The target is a DUF2203 domain-containing protein from Verrucomicrobiota.

Target sequence: MSHQFAHHYTRDQARALLPQLRTWLAEIQSLRAELAKYGQRLDSLMSAGDDAGGVSVNANARAVARLHLLSKEFSSRDIFIKDPDRGLVDFPAIIGGREVFLCWELDEEDVEFWHDIDAGFAGRERLAS

Starting binder: MKLTDEIIKKIKEAMEYMIEILSEKGDRADVDELKKEMKEVYKKIDEGDEDGPKELLKLLKKMLKYFAKL

Backbone model:
Amino acid sequence: MSHQFAHHYTRDQARALLPQLRTWLAEIQSLRAELAKYGQRLDSLMSAGDDAGGVSVNANARAVARLHLLSKEFSSRDIFIKDPDRGLVDFPAIIGGREVFLCWELDEEDVEFWHDIDAGFAGRERLAS
Amino acid sequence: MKLTDEIIKKIKEAMEYMIEILSEKGDRADVDELKKEMKEVYKKIDEGDEDGPKELLKLLKKMLKYFAKL
């Protein structure tokens, strides 16, 4: 049987990435909030009938471009963002000969959980020390 | 509402970029619907429809919200 993913992480390899992932996920969250503010500003302009010449299309395009580049950093490493608001990510891994996900979110100090590929966050179990 | 040709061009370029990204990561059915809406709005703008610019902004807002789910 072939694995679904080409790249697999040990717990230590995933743990080593956490400082970088915290930085990237914080920036992703900031950019998503910035895009939401543009949406709210567009609502105000459309309701009030204001001239839309003040809309910062360049700032919107820069935020979209940066978010795309950050998304590629995750996908090129086979790290899957499952919930960007929680900073929840999955790392492909092999445990006991099975392909699984190591599971981590920003509020968690360390990589301590795994779940089956199709189980998701709700089905996660604590890793043995 | 009145948008300059330059602003309309920039909004179209941003939306084309966003749709490309959504096509890589998003639900294909949602992307197809967005592409259909883009065609309709572009046609209204090309025809000089006075509602075209406002509909373009509505679509940009919809894409920003949809894109942010990624």

Every structure and outcome here is a computed view of the interface, and none was measured at the bench.

As long as Lys10Gln + Leu70Ile is included, the binder is predicted to track the running best, here the starting design, closely. Neither version has a reliable pose, so there are no contacts to compare, and the start stays.

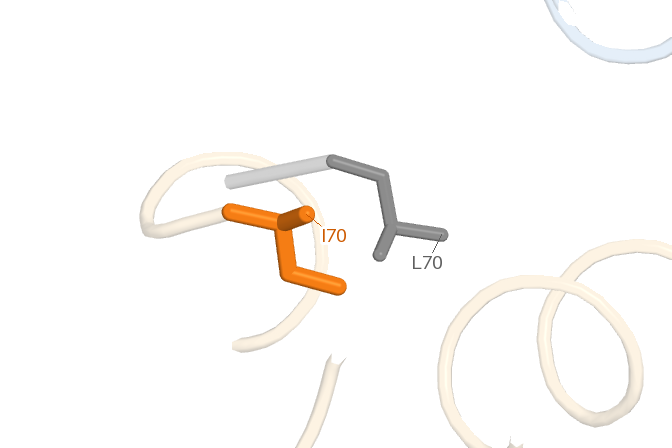
Leu70Ile has no target residue near enough to draw; close-ups show old side chains in gray, new ones in orange and target residues in blue. In every panel, a dashed line is a polar contact in that particular model; the text counts only contacts that most of the models share.

Following Lys2Met + Met18Asn + Ile21Leu, the binder is expected to bind less tightly. Its placement remains uncertain, so contacts cannot explain the loss, though asparagine is generally a poorer helix former than methionine.

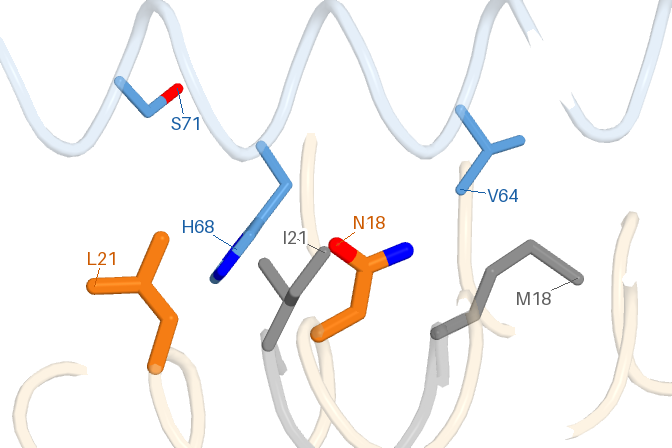
Ile21Leu + Met18Asn, with target Val64, His68 and Ser71.

For Ala14Leu + Leu64Ile, the computed result is a gain in binding, and a credible pose appears. Leu14, in the binder's first helix, lies against target Val57, Asn60, Ala61 and Val64. Ile64, in its third, meets target Leu35 and Tyr38. Leucine probably fills space that alanine could not reach, but the replacements share the credit, and both enter the running best.

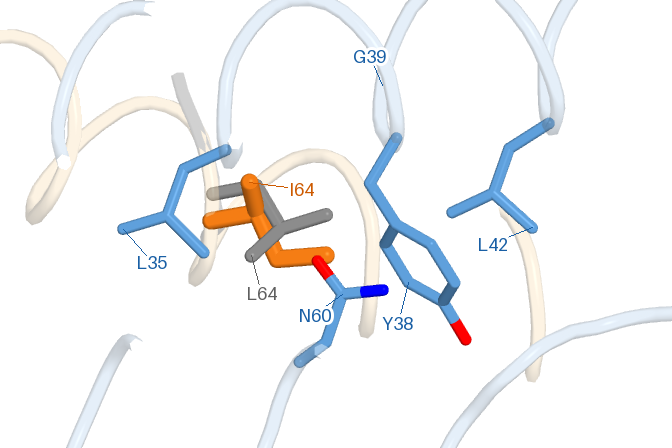
Leu64Ile, with target Leu35, Tyr38, Gly39, Leu42 and Asn60.

With Ile21Val + Phe67Tyr, the binder is predicted to underperform the running best badly. The binder's Ile21 rested on target His68, and its Phe67 on target Val64 and Leu67, but the variant has no dependable pose. Valine shortens one contact surface, while tyrosine brings a hydroxyl to a greasy patch, and either could be responsible.

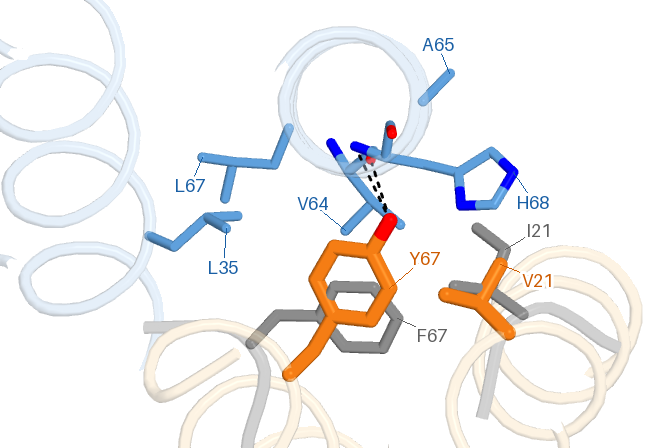
Phe67Tyr + Ile21Val, with target Leu35, Val64, Ala65, Leu67 and His68.

Following Lys2Ser + Tyr17Met, modelled binding is far weaker, and the pose becomes uncertain. The binder's Lys2 only grazed target Asp50 and Ala52, whereas its Tyr17 covered target Val64 and Ala65. Losing that broad ring seems the likelier cause.

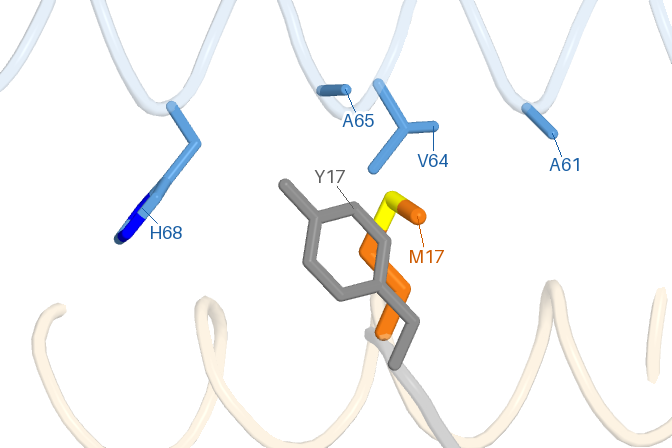
Tyr17Met, with target Ala61, Val64, Ala65 and His68.

The Leu3Glu + Lys25Arg variant shows a large predicted loss, again with no settled pose. The binder's Leu3 leaned on target Ala52, and its Lys25 brushed target Ser71 and Ser75. Glutamate may be repelled by the target's neighboring Asp50 and Asp51.

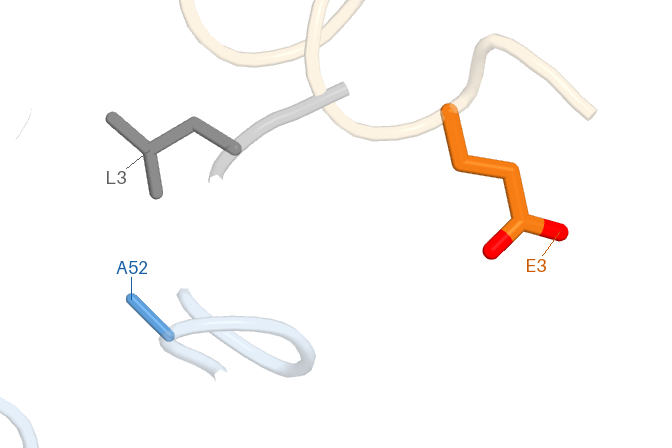
Leu3Glu, overlaid on the earlier design's pose, with target Ala52.

As long as Ala68Met is included, the binder is predicted to outbind the running best by a wide margin. Binder position 68, near the end of the third helix, keeps its backbone hydrogen bond to target Arg32 and now also packs against Arg32 and Leu35. The long, flexible methionine plausibly suits both the leucine and the arginine's hydrocarbon stem. The binder's Phe67 also gains contact with target Leu35, and its Lys10 with target Asn58. This lone replacement earns the credit and is carried forward.

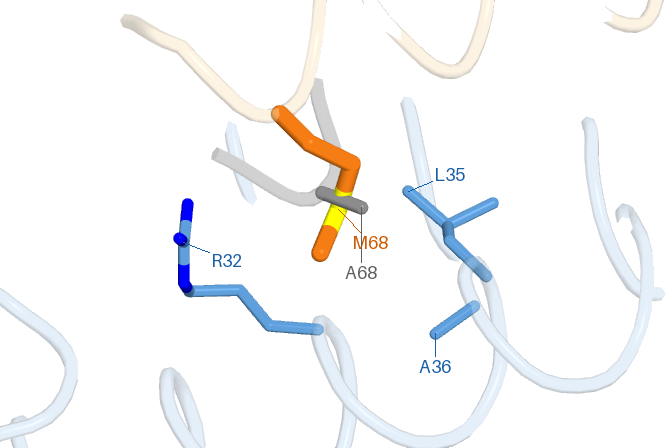
Ala68Met, with target Arg32, Leu35 and Ala36.

Following Leu14Ile + Leu57Pro, the binder is expected to bind much less tightly. Binder residue 14 keeps target Val57 and Ala61 but loses Val64. Binder residue 57 still touches target Met46, yet proline lacks a backbone NH and may distort the third helix.

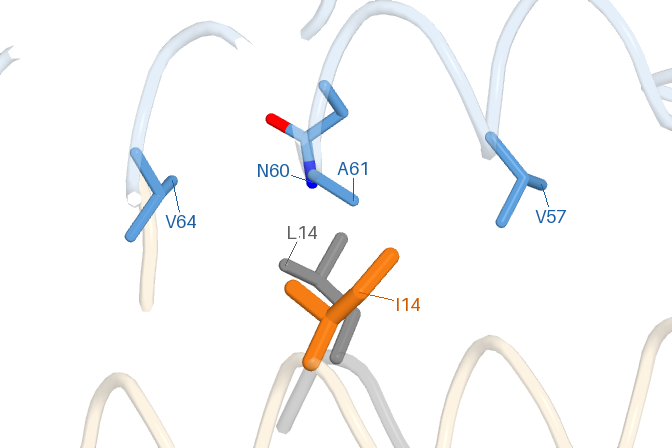
Leu14Ile, with target Val57, Asn60, Ala61 and Val64.

For Lys2Asn + Ile7Thr + Leu14Phe, computed binding shows a gain over the running best. The binder's Phe14 retains target Val57, Ala61 and Val64 and also reaches Asn60, suggesting room for a larger hydrophobe. Its positions 2 and 7 had no persistent contacts. Now Thr7 hydrogen-bonds to target Asp51, and Asn2 skims the target loop from Gly49 to Asp51. All three are kept, with their separate effects unresolved.

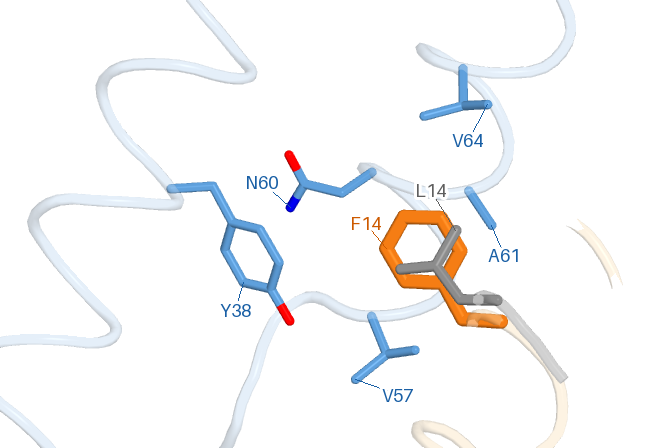
Leu14Phe, with target Tyr38, Val57, Asn60, Ala61 and Val64.

With Met18Leu + Lys58Arg + Lys69Ser, the binder is predicted to outbind the running best. Its Leu18 sits on target Val64 as methionine did, its Arg58 touches target Met46 more lightly than lysine did, and its position 69 stays clear of the target. The contacts do not explain the gain, but the trio is carried forward.

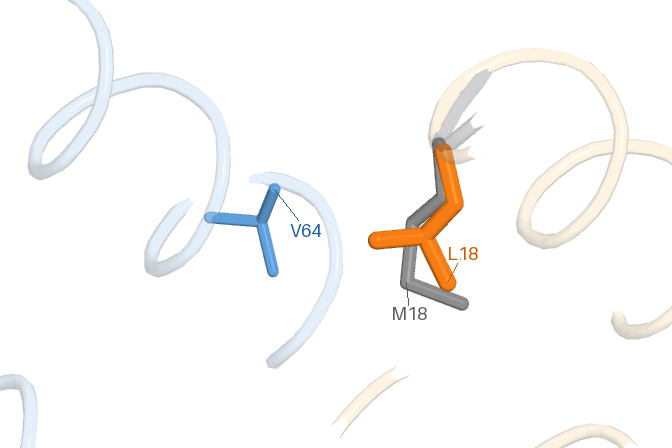
Met18Leu, with target Val64.

Following Leu3Arg + Phe67Thr, expected binding drops sharply. The binder's Leu3 lay against target Asp51, and its Phe67 spanned target Leu35, Val64 and Leu67. Neither new residue holds a lasting contact, and the binder's Met1 leaves target Met46. Threonine is probably too small and polar to stand in for the ring, and arginine forms no salt bridge despite the acidic loop.

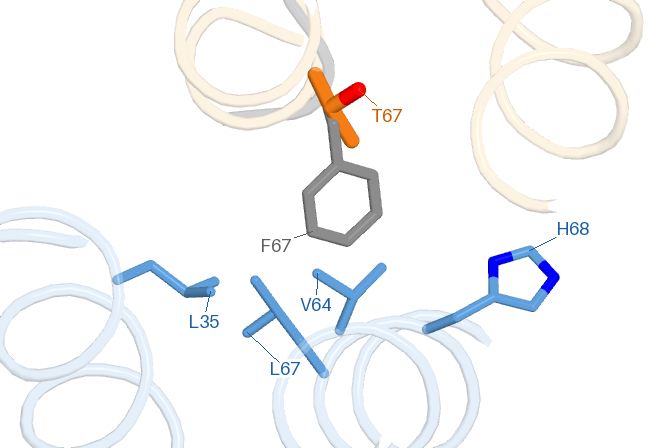
Phe67Thr, with target Leu35, Val64, Leu67 and His68.

For Glu24Phe + Lys25Gln + Arg58Leu, the predicted result is a loss relative to the running best. The binder's Glu24 hydrogen-bonded to target His68 and formed a salt bridge with target Lys72, and phenylalanine does neither. The binder's Tyr17 also slips off target Val64. Gln25 now hydrogen-bonds to target His68, and Leu58 packs on target Met46, both previously glancing contacts, but these apparently do not compensate.

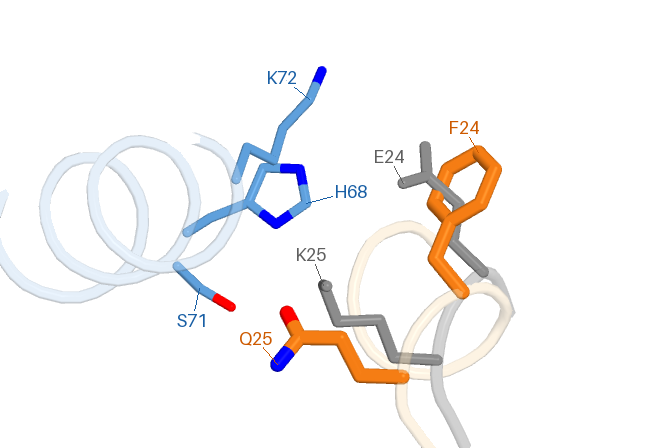
Lys25Gln + Glu24Phe, with target His68, Ser71 and Lys72.

As long as Thr4Lys + Lys10Met + Met68Asp is included, the binder is predicted to fall far short of the running best. Its Asp68 forms a salt bridge with target Arg32 but gives up methionine's packing and the backbone hydrogen bond. Its Lys4 loses the backbone hydrogen bond to target Asp51, and its Glu24 loses the one to target His68. Met10 adds target Asn58 to its Val57 contact. An exposed ion pair may be poor payment for lost packing.

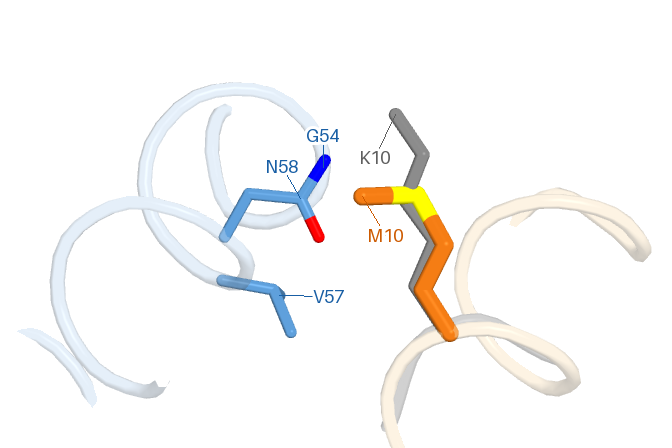
Lys10Met, with target Gly54, Val57 and Asn58.

Following Lys61Tyr + Phe67Leu + Met68Tyr, the binder is expected to bind far less tightly. Its Tyr61 trades a salt bridge with target Asp43 for packing on target Gly39 and Leu42. Its Leu67 retains only target Val64, and its Tyr68 keeps target Arg32 but loses Leu35. The binder's Leu57 gains target Leu42, while its Lys10, Tyr17 and Glu24 each lose a contact, so the disturbance seems to reach the first helix.

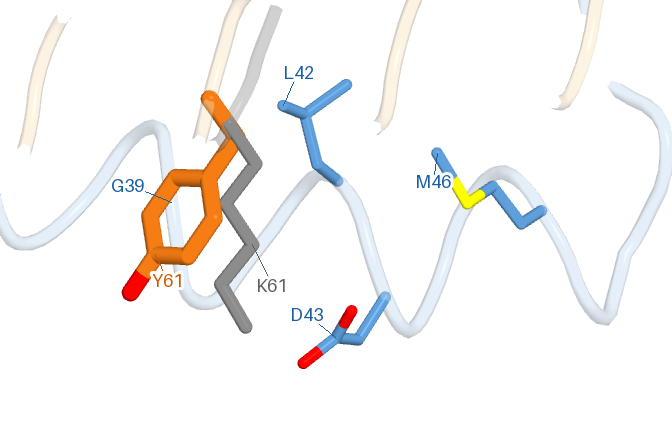
Lys61Tyr, with target Gly39, Leu42, Asp43 and Met46.

The Leu18Lys + Ile64Leu + Phe67Leu variant gives a large computed loss in binding and no trustworthy pose. The binder's Leu18 and Phe67 both rested on target Val64, and its Ile64 on target Tyr38. Introducing a charge and removing a ring beside the same valine plausibly undermines the hydrophobic center.

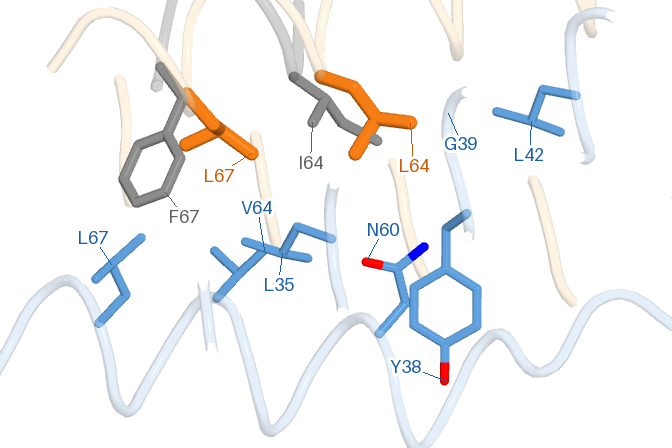
Phe67Leu + Ile64Leu, with target Leu35, Tyr38, Leu42, Val64 and Leu67.

With Met1His + Lys10His + Arg58Leu, the binder is predicted to underperform the running best heavily. Its His1 abandons target Met46 and Gly49, its His10 merely brushes target Val57 and Asn58, and its Glu24 loses the hydrogen bond to target His68. Leu58 again packs on target Met46. Histidine may lack the flexible reach of methionine and lysine.

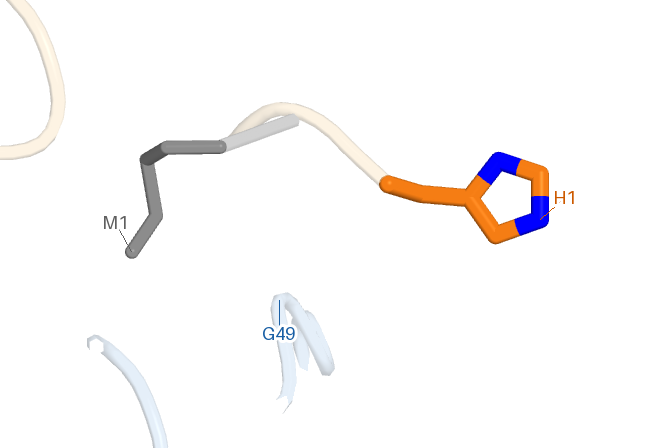
Met1His, with the old binder overlaid on the new pose and target Gly49 drawn.

Following Gly26Ala + Tyr42Phe, the binder is expected to bind about as tightly as the running best, which stays unchanged. Neither binder position, one in a loop and one in the second helix, steadily touches the target before or after. The binder's Tyr17 loses target Val64 and its Phe67 loses target Leu35, so not every lost contact carries a visible cost.

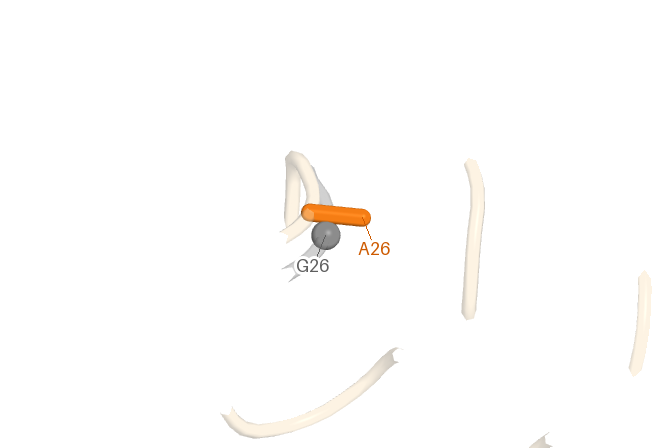
Gly26Ala, with no target residue near enough to draw.

The best design overall carries Lys2Asn + Ile7Thr + Ala14Phe + Met18Leu + Lys58Arg + Leu64Ile + Ala68Met + Lys69Ser. It is predicted to bind far better than the start, with a confidently modelled interface.

Final binder: MNLTDETIKKIKEFMEYLIEILSEKGDRADVDELKKEMKEVYKKIDEGDEDGPKELLRLLKKMIKYFMSL

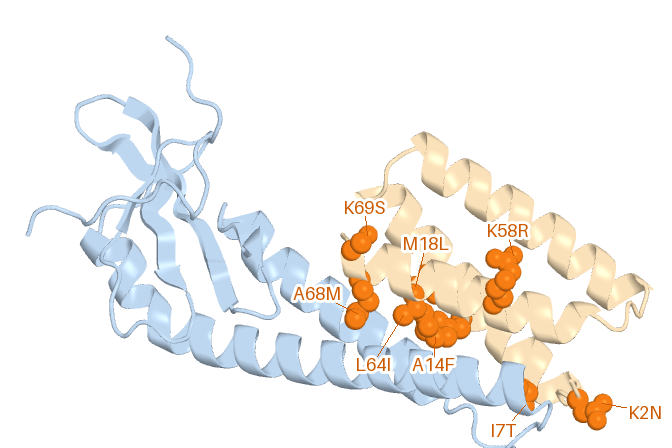
The final complex, with the target pale blue, the binder pale orange and side chains that differ from the start as orange spheres.

The predictions favor a binder whose first and third helices cover the target's hydrophobic helical surface. The first helix offers Phe14, Tyr17 and Leu18 around target Val64, with Lys10 and Ile11 on target Val57 and Ile21 on target His68. The third offers Leu57 to target Met46, Leu60 and Ile64 to target Tyr38, and Phe67 to target Leu35, Val64 and Leu67. Best supported is methionine at binder position 68, against target Arg32 and Leu35.

At the edges, the predictions favor complementary charges: binder Glu24 for target His68 and Lys72, and binder Lys61 for target Asp43. The binder's Met1, Leu3 and Thr4 backbone hold the target loop around Gly49 and Asp51. They disfavor proline within the third helix, charges in place of the hydrophobes at binder positions 3, 18 and 68, and smaller or more polar substitutes for Phe67, although each of these was tested only alongside other replacements.